# Substitutions in a nanobody against a DUF6998 protein

The target is a DUF6998 domain-containing protein from Gammaproteobacteria.

Target sequence: MSNVKQIPEKIRKLYDIVNELEAMFPGRHFTPDGHLVGSIGEVLAEYHYGLELFQASVEIHDGKSPCGKLVQVKATQSKSIGLRSEPEHLLVLKILPSGSSEMIYNGPGKIAWAHAGKMQKNGQRALSVTKMRGLMLEIETKHQLPMVAV

Starting nanobody, numbered sequentially along the chain: QVQLQESGGGLVQAGGSLRLSCAASGRTNILTLTGWFRQAPGKEREFVTAISWSGVPTNYADSVKGRFTISRDNAKNTAYLQMNSLKPEDTAVYYCAGAFGFFVLSASDYNYWGQGTQVTVSS

Predicted structure:
Amino acid sequence: MSNVKQIPEKIRKLYDIVNELEAMFPGRHFTPDGHLVGSIGEVLAEYHYGLELFQASVEIHDGKSPCGKLVQVKATQSKSIGLRSEPEHLLVLKILPSGSSEMIYNGPGKIAWAHAGKMQKNGQRALSVTKMRGLMLEIETKHQLPMVAV
Amino acid sequence: QVQLQESGGGLVQAGGSLRLSCAASGRTNILTLTGWFRQAPGKEREFVTAISWSGVPTNYADSVKGRFTISRDNAKNTAYLQMNSLKPEDTAVYYCAGAFGFFVLSASDYNYWGQGTQVTVSS
Repeated sequence: MSNVKQIPEKIRKLYDIVNELEAMFPGRHFTPDGHLVGSIGEVLAEYHYGLELFQASVEIHDGKSPCGKLVQVKATQSKSIGLRSEPEHLLVLKILPSGSSEMIYNGPGKIAWAHAGKMQKNGQRALSVTKMRGLMLEIETKHQLPMVAV
Repeated sequence: QVQLQESGGGLVQAGGSLRLSCAASGRTNILTLTGWFRQAPGKEREFVTAISWSGVPTNYADSVKGRFTISRDNAKNTAYLQMNSLKPEDTAVYYCAGAFGFFVLSASDYNYWGQGTQVTVSS
């Protein structure tokens, strides 16, 4: 049985509750972060691209594509991501306030890593959504993960 | 940069069929969806249907469900809208559009647009 089919609906419902709480308490943020936003990105990546997800904290990469590429998944609700190392393949999703998502980057990690900013004190190099969308224009289809049917 | 071009519009009698094509060129790799919208005179542009890059149709507007079918040929970078059992109410300019999102129904969420092709259904 594929629980994967329910993932977008479950994420939308989660964000509905977040938005209700923020409406009830103006000025307080209930936006998912940390563990939760990371896991949301990974399961959306499984839903859209068919990744075989690894156990958390086992690898630099979050999973493996059907064609065998090692994939690091980043999810962002803001204008940038942080990269700690160069992945083989990078998949970046933006999660919108509605719980919907967009593909920002789907391509070689090498290209993204080469264009990331300086190493920061937190051990990450920043890479903006705007920069990634620009890089994505130059990524050939053969270097992208194909979307899958669910 | 992505360029989208529609073709296949024309005049047809009610009950008839047409197939629209949307040929994509340029850097089509950035699109996750290709969609069809339509705009009748004096009305706002409305969603008809969309198909993902992988060939999975999303939703159909209720007014076309069961009569219209979207498909794509990835070798040609072309999406098709097969329109059967056409009604005078289907008369509109039909637009092809491309988007970065996975499930988008609003015209404002589409990033690239074709110039449109006229479909006229006579009674």

Every structure and change in binding here is predicted, not measured.

1. Q: True or false: relative to the starting design, our template, N29Q+T32V+G101D+F103P would favor binding. A: False; it is predicted to disfavor binding. In the template's CDR1, N29 hydrogen-bonds to the backbone of target M136, I139 and Q144, and T32 rests against target M103. In CDR3, G101 only grazes the target, while F103 lies against its helical residues Y47 and H48. The mutant cannot be placed reliably on the target, and no single substitution can be blamed.

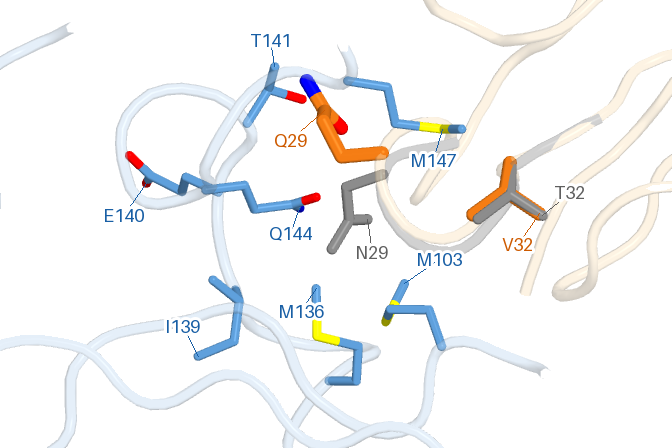
N29Q and T32V laid onto the template's pose near target M103, M136, I139 and Q144, with old side chains gray, new ones orange and target residues blue. Only one of the repeated predictions is pictured each time, with dashes for its possible hydrogen bonds; a bond that most other predictions lack is treated as absent in the text.

2. Q: Does N29R undermine what the template already does well? A: Yes, predicted binding weakens. This substitution alone leaves the nanobody without a dependable pose. Asparagine's short amide probably sits at the right distance to meet the backbone of target M136 and I139, a geometry that long, charged arginine would struggle to copy.

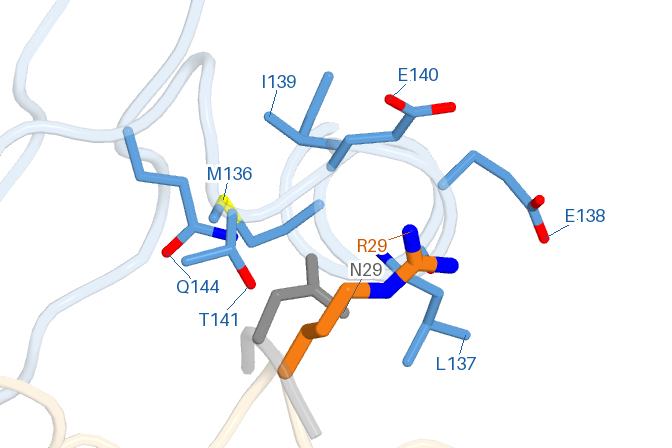
N29R beside target M136, I139 and Q144.

3. Q: Up, down, or flat: binding after V56R? A: Up, and by a lot, in the prediction. V56, in CDR2, touches only target A149. Arginine instead lies along target Y47 and V150 and hydrogen-bonds to Y47. Elsewhere, binder F102 gains a backbone hydrogen bond with target S101, while binder W53 loses contact with target T141. The longer reach and polar tip plausibly help in this setting. V56R becomes the template.

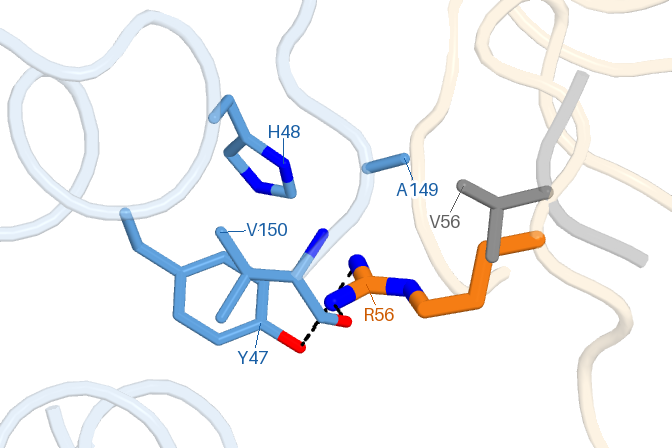
V56R with target Y47, H48, A149 and V150.

4. Q: Imagine a nanobody that differs from the template only by N29D+S54T+F100Y+F103Y. How would its affinity compare? A: Its predicted affinity is far lower, and no trustworthy pose emerges. In the template, N29 and S54 hydrogen-bond to the target's backbone, F100 lies against target E102 and R133, and F103 against target P8, Y47 and H48. Aspartate cannot donate hydrogen bonds as asparagine does, which makes N29D a suspect, though the other substitutions could contribute.

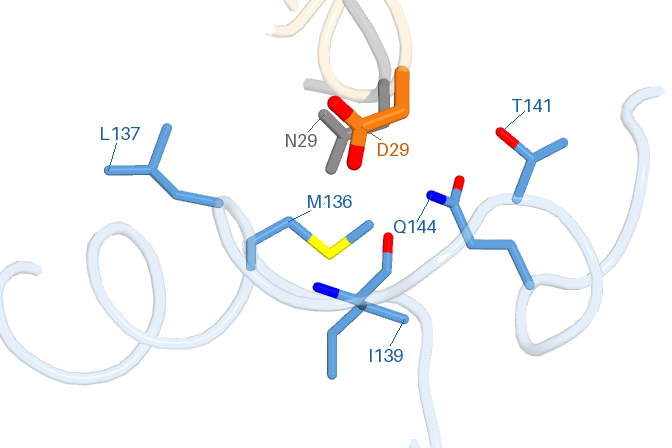
N29D laid onto the template's pose near target M136, I139 and Q144.

5. Q: True or false: relative to the template, R56I would favor binding. A: False; the computed binding is weaker. Isoleucine gives up arginine's hydrogen bond to target Y47 and settles against target V148 and A149. Binder N29, W53 and S54 pick up contacts with target L137, T141 and M147, respectively. With the rest of this template unchanged, those gains apparently do not repay the loss at Y47.

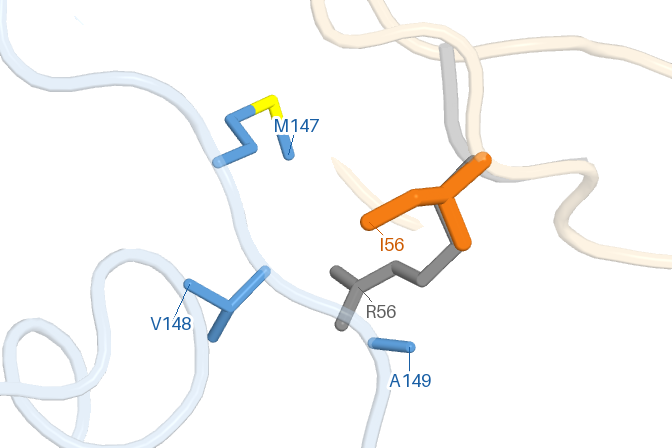
R56I near target M147, V148 and A149, with the old binder laid onto the new pose.

6. Q: Does R27L undercut the template's hold on the target? A: Yes, binding is predicted to suffer. R27, in CDR1, forms a salt bridge with target E138, leans on target L137 and hydrogen-bonds to its backbone. Leucine keeps only the nonpolar contact with L137, suggesting that arginine's charged tip matters at the end of this target helix.

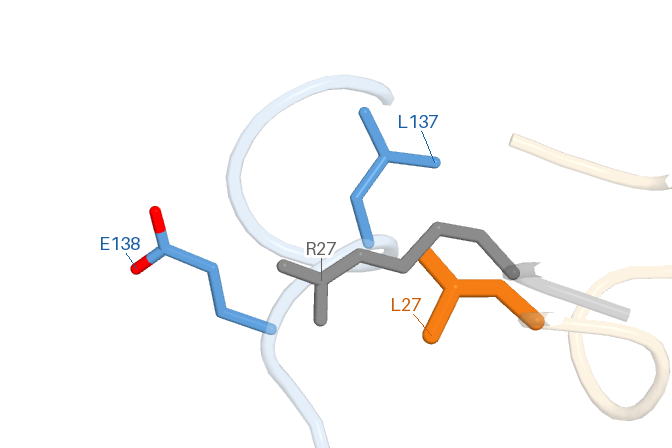
R27L beside target L137 and E138.

7. Q: Up, down, or flat: binding after V104I? A: Down, as modelled. V104, in CDR3, just brushes target L96 and S100, and the larger isoleucine makes no consistent contact with the target. Neighboring binder F103 gains a backbone hydrogen bond to target S100, so the contacts offer no clear reason for the decline.

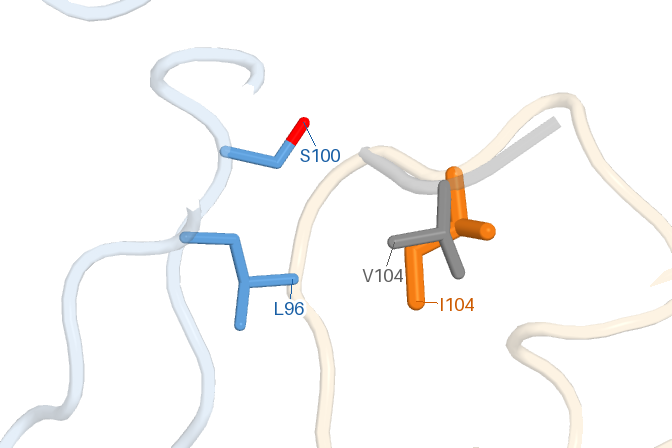
V104I near target L96 and S100.

8. Q: Suppose the only difference from the template is I30L. How would affinity compare? A: It is expected to be lower. I30, in CDR1, sits against target M136 and L137. Leucine keeps that contact and reaches target R133 too, while binder N29 adds contacts with target M136 and L137. The contacts do not explain the drop; perhaps isoleucine's branching near the backbone better supports the loop's shape.

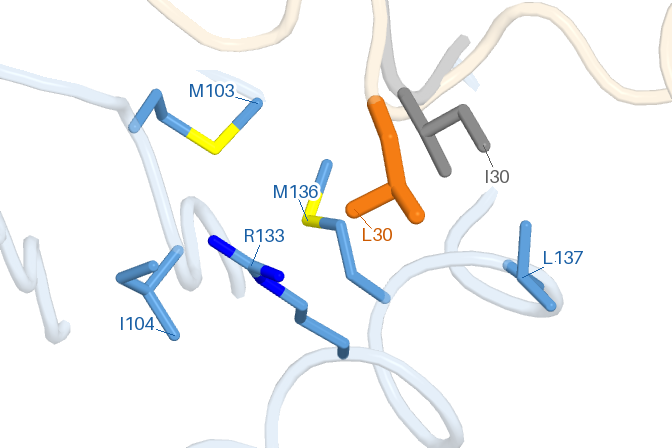
I30L with target R133, M136 and L137.

9. Q: True or false: S54M+R56Y+G101S+F102L would improve on the template's binding. A: False; predicted binding falls sharply, and the mutant's position on the target is uncertain. The substitutions remove the S54 hydroxyl and the arginine that bonds to target Y47, and add a side chain at G101. They also shrink F102, which nestles among target H48, Y49, L93, S101, E102, M103 and M147. Their separate effects cannot be untangled here.

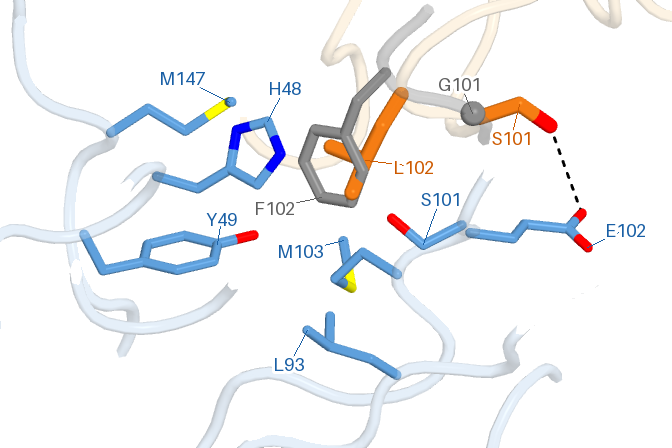
F102L and G101S near target H48, Y49, L93, S101 and M147.

10. Q: Does F100M undermine the template's strengths? A: Yes, in the prediction it does. Methionine preserves this CDR3 position's backbone hydrogen bond with target M103 but loses the ring's contact with target E102 and R133. Binder R56 also loses its hydrogen bond to target Y47. The backbone pairing seems to need support from a side chain that lies against the target.

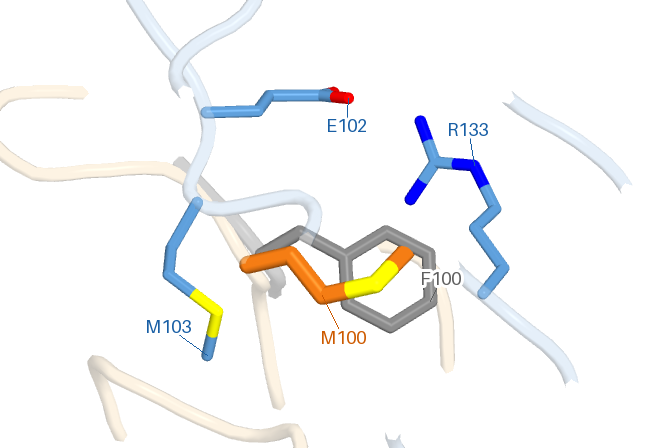
F100M beside target E102, M103 and R133.

11. Q: Up, down, or flat: binding after R27L+I30V+F100V+G101S? A: Steeply down in the prediction, with no reliable pose. R27L removes the salt bridge to target E138 and was unfavorable alone. I30V and F100V shorten side chains that rest on target M136 and L137, and on target E102 and R133, respectively, while G101S may stiffen CDR3. The costs may add up, but their shares are unknown.

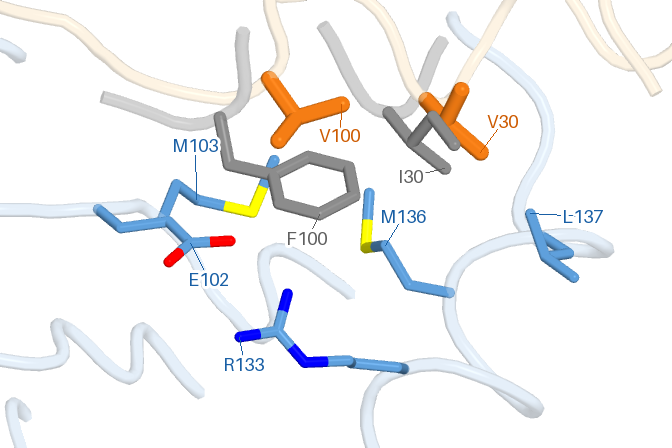
F100V and I30V near target E102, R133, M136 and L137.

12. Q: Picture the template with just S54N. How would its affinity compare? A: The computed affinity is lower. S54, in CDR2, touches target M147 and hydrogen-bonds to the backbone of target V148. Asparagine does both and also presses against V148. No lost contact accounts for the result, though a small side chain may fit more comfortably beside the target's C-terminal tail.

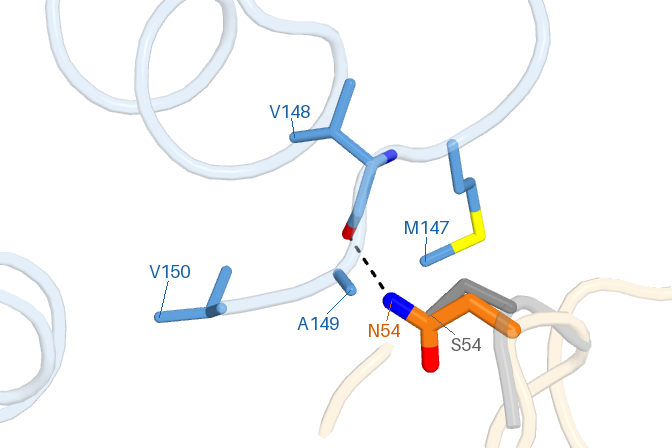
S54N alongside target M147, V148 and A149.

13. Q: True or false: relative to the template, R56I+A99T+F100R+F102L would favor binding. A: True, and the predicted gain is large. I56 trades target Y47 and V150 for V148 and A149, while T99, like the alanine before it, has no lasting target contact. R100 keeps the contacts with target E102 and R133 and the backbone bond with target M103. Its positive charge may suit E102, although it also sits near the like charge of R133. L102 holds the same pocket and the backbone bond with target S101, but lets go of target E102 and M103.

Elsewhere, binder N29 gains a bond to the backbone of target L137, and binder S52 and W53 reach target M147 and T141, respectively. Binder T32 and S54 no longer rest on target M147, and binder F103 leaves target Y47. Since R56I was unfavorable alone, the gain depends on its companions, but none can be credited individually. This mutant becomes the template.

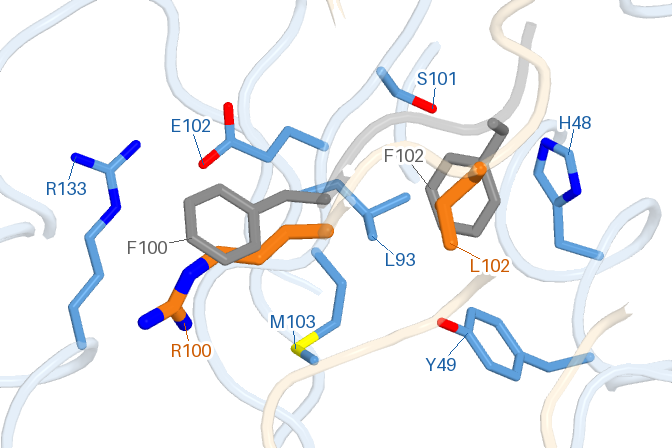
F102L and F100R with target H48, Y49, L93, S101, E102, M103 and R133.

14. Q: Does L33I undermine what the template already does well? A: Yes, and severely, according to the prediction. Leucine and isoleucine at this CDR1 position both touch target M147, so the contacts leave the loss unexplained. Moving the branch closer to the backbone might disturb how the nanobody's loops fit together.

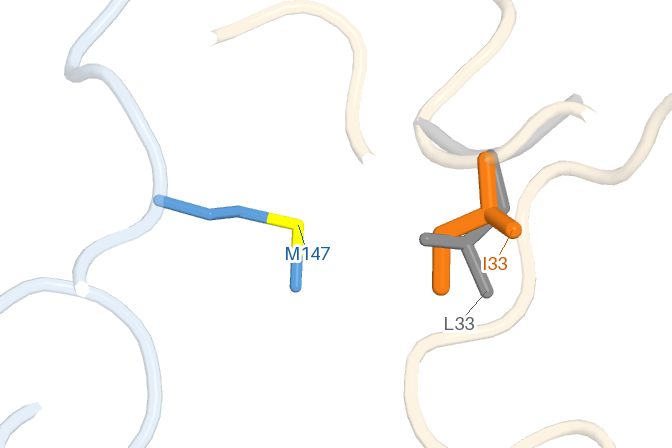
L33I beside target M147.

15. Q: Up, down, or flat: binding after D109L? A: Predicted to be about flat. Aspartate and leucine at this CDR3 position both merely skim target L96, probably too lightly for charge or greasiness to matter much. Binder R100 loses its contact with target R133 at no evident cost. The template keeps D109.

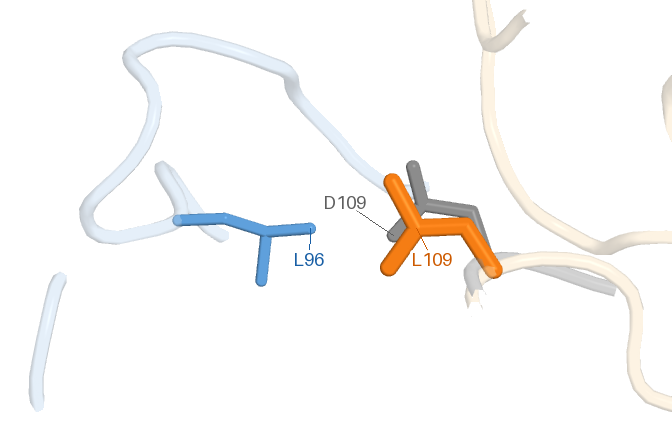
D109L near target L96.

16. Q: Imagine a version that differs from the template only by N29D+I30M+S52F+R100I. How would its affinity compare? A: It is predicted to be much lower, and the pose is unresolved. N29D removes an amide that bonds to the target's backbone, and I30M alters the side chain facing target M136 and L137. S52F adds bulk beside target M147, and R100I takes away the positive charge near target E102. Any of these could contribute.

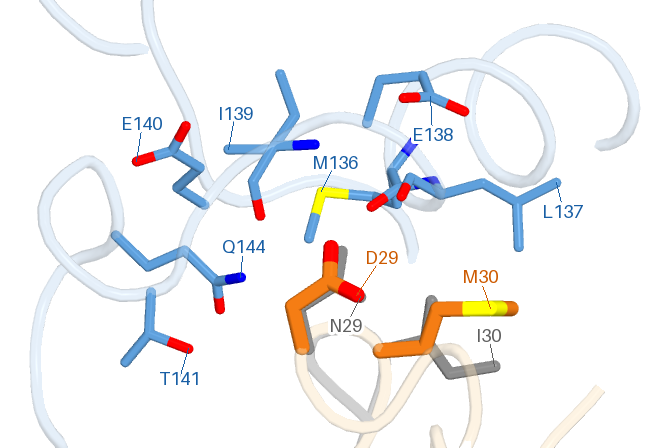
N29D and I30M laid onto the template's pose near target M136, L137, I139 and Q144.

The best design overall is mutant 13, which differs from the start by V56I+A99T+F100R+F102L. It is predicted to bind far better than the starting nanobody, and its interface is modelled with confidence.

Final sequence: QVQLQESGGGLVQAGGSLRLSCAASGRTNILTLTGWFRQAPGKEREFVTAISWSGIPTNYADSVKGRFTISRDNAKNTAYLQMNSLKPEDTAVYYCAGTRGLFVLSASDYNYWGQGTQVTVSS

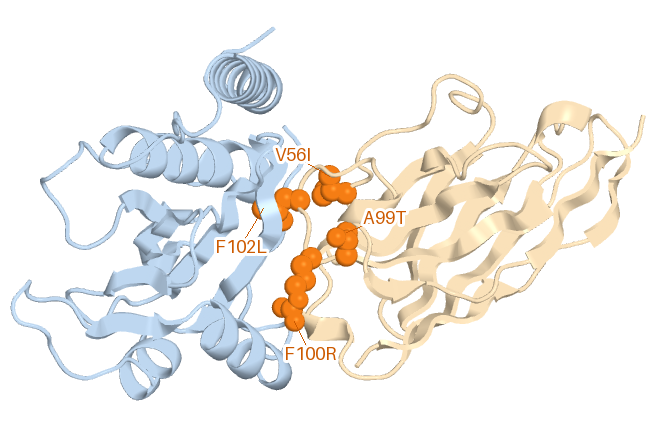
The whole final complex, with the target pale blue, the nanobody pale orange and side chains that differ from the start as orange spheres.

So what does this target want? In CDR1, the predictions favor arginine at 27 to pair with target E138, asparagine at 29 to bond to the target's backbone around M136 and I139, and isoleucine at 30 against target M136 and L137. Every mutant that replaces N29 loses a reliable pose, although only N29R tests that position alone. Leucine is strongly preferred to isoleucine at 33, beside target M147.

In CDR2, the favored design lines the target's tail with S52, W53 and a small, polar S54. Position 56 depends on context: arginine reaching target Y47 does better with the original CDR3, while isoleucine against target V148 and A149 accompanies the revised one.

In CDR3, the predictions favor backbone pairing from positions 100 and 102 to the target strand at M103 and S101. Position 100 accepts phenylalanine or arginine lying against target E102. Position 102 fills the pocket formed by target H48, Y49, L93 and M147 with a hydrophobic side chain, leucine in the best design, and binder F103 sits against target P8 and H48.

The predictions argue against removing the polar anchors in CDR1, or assuming that a similar side chain or an extra contact will help: I30L, L33I, S54N and V104I all look mild, and all lower computed binding.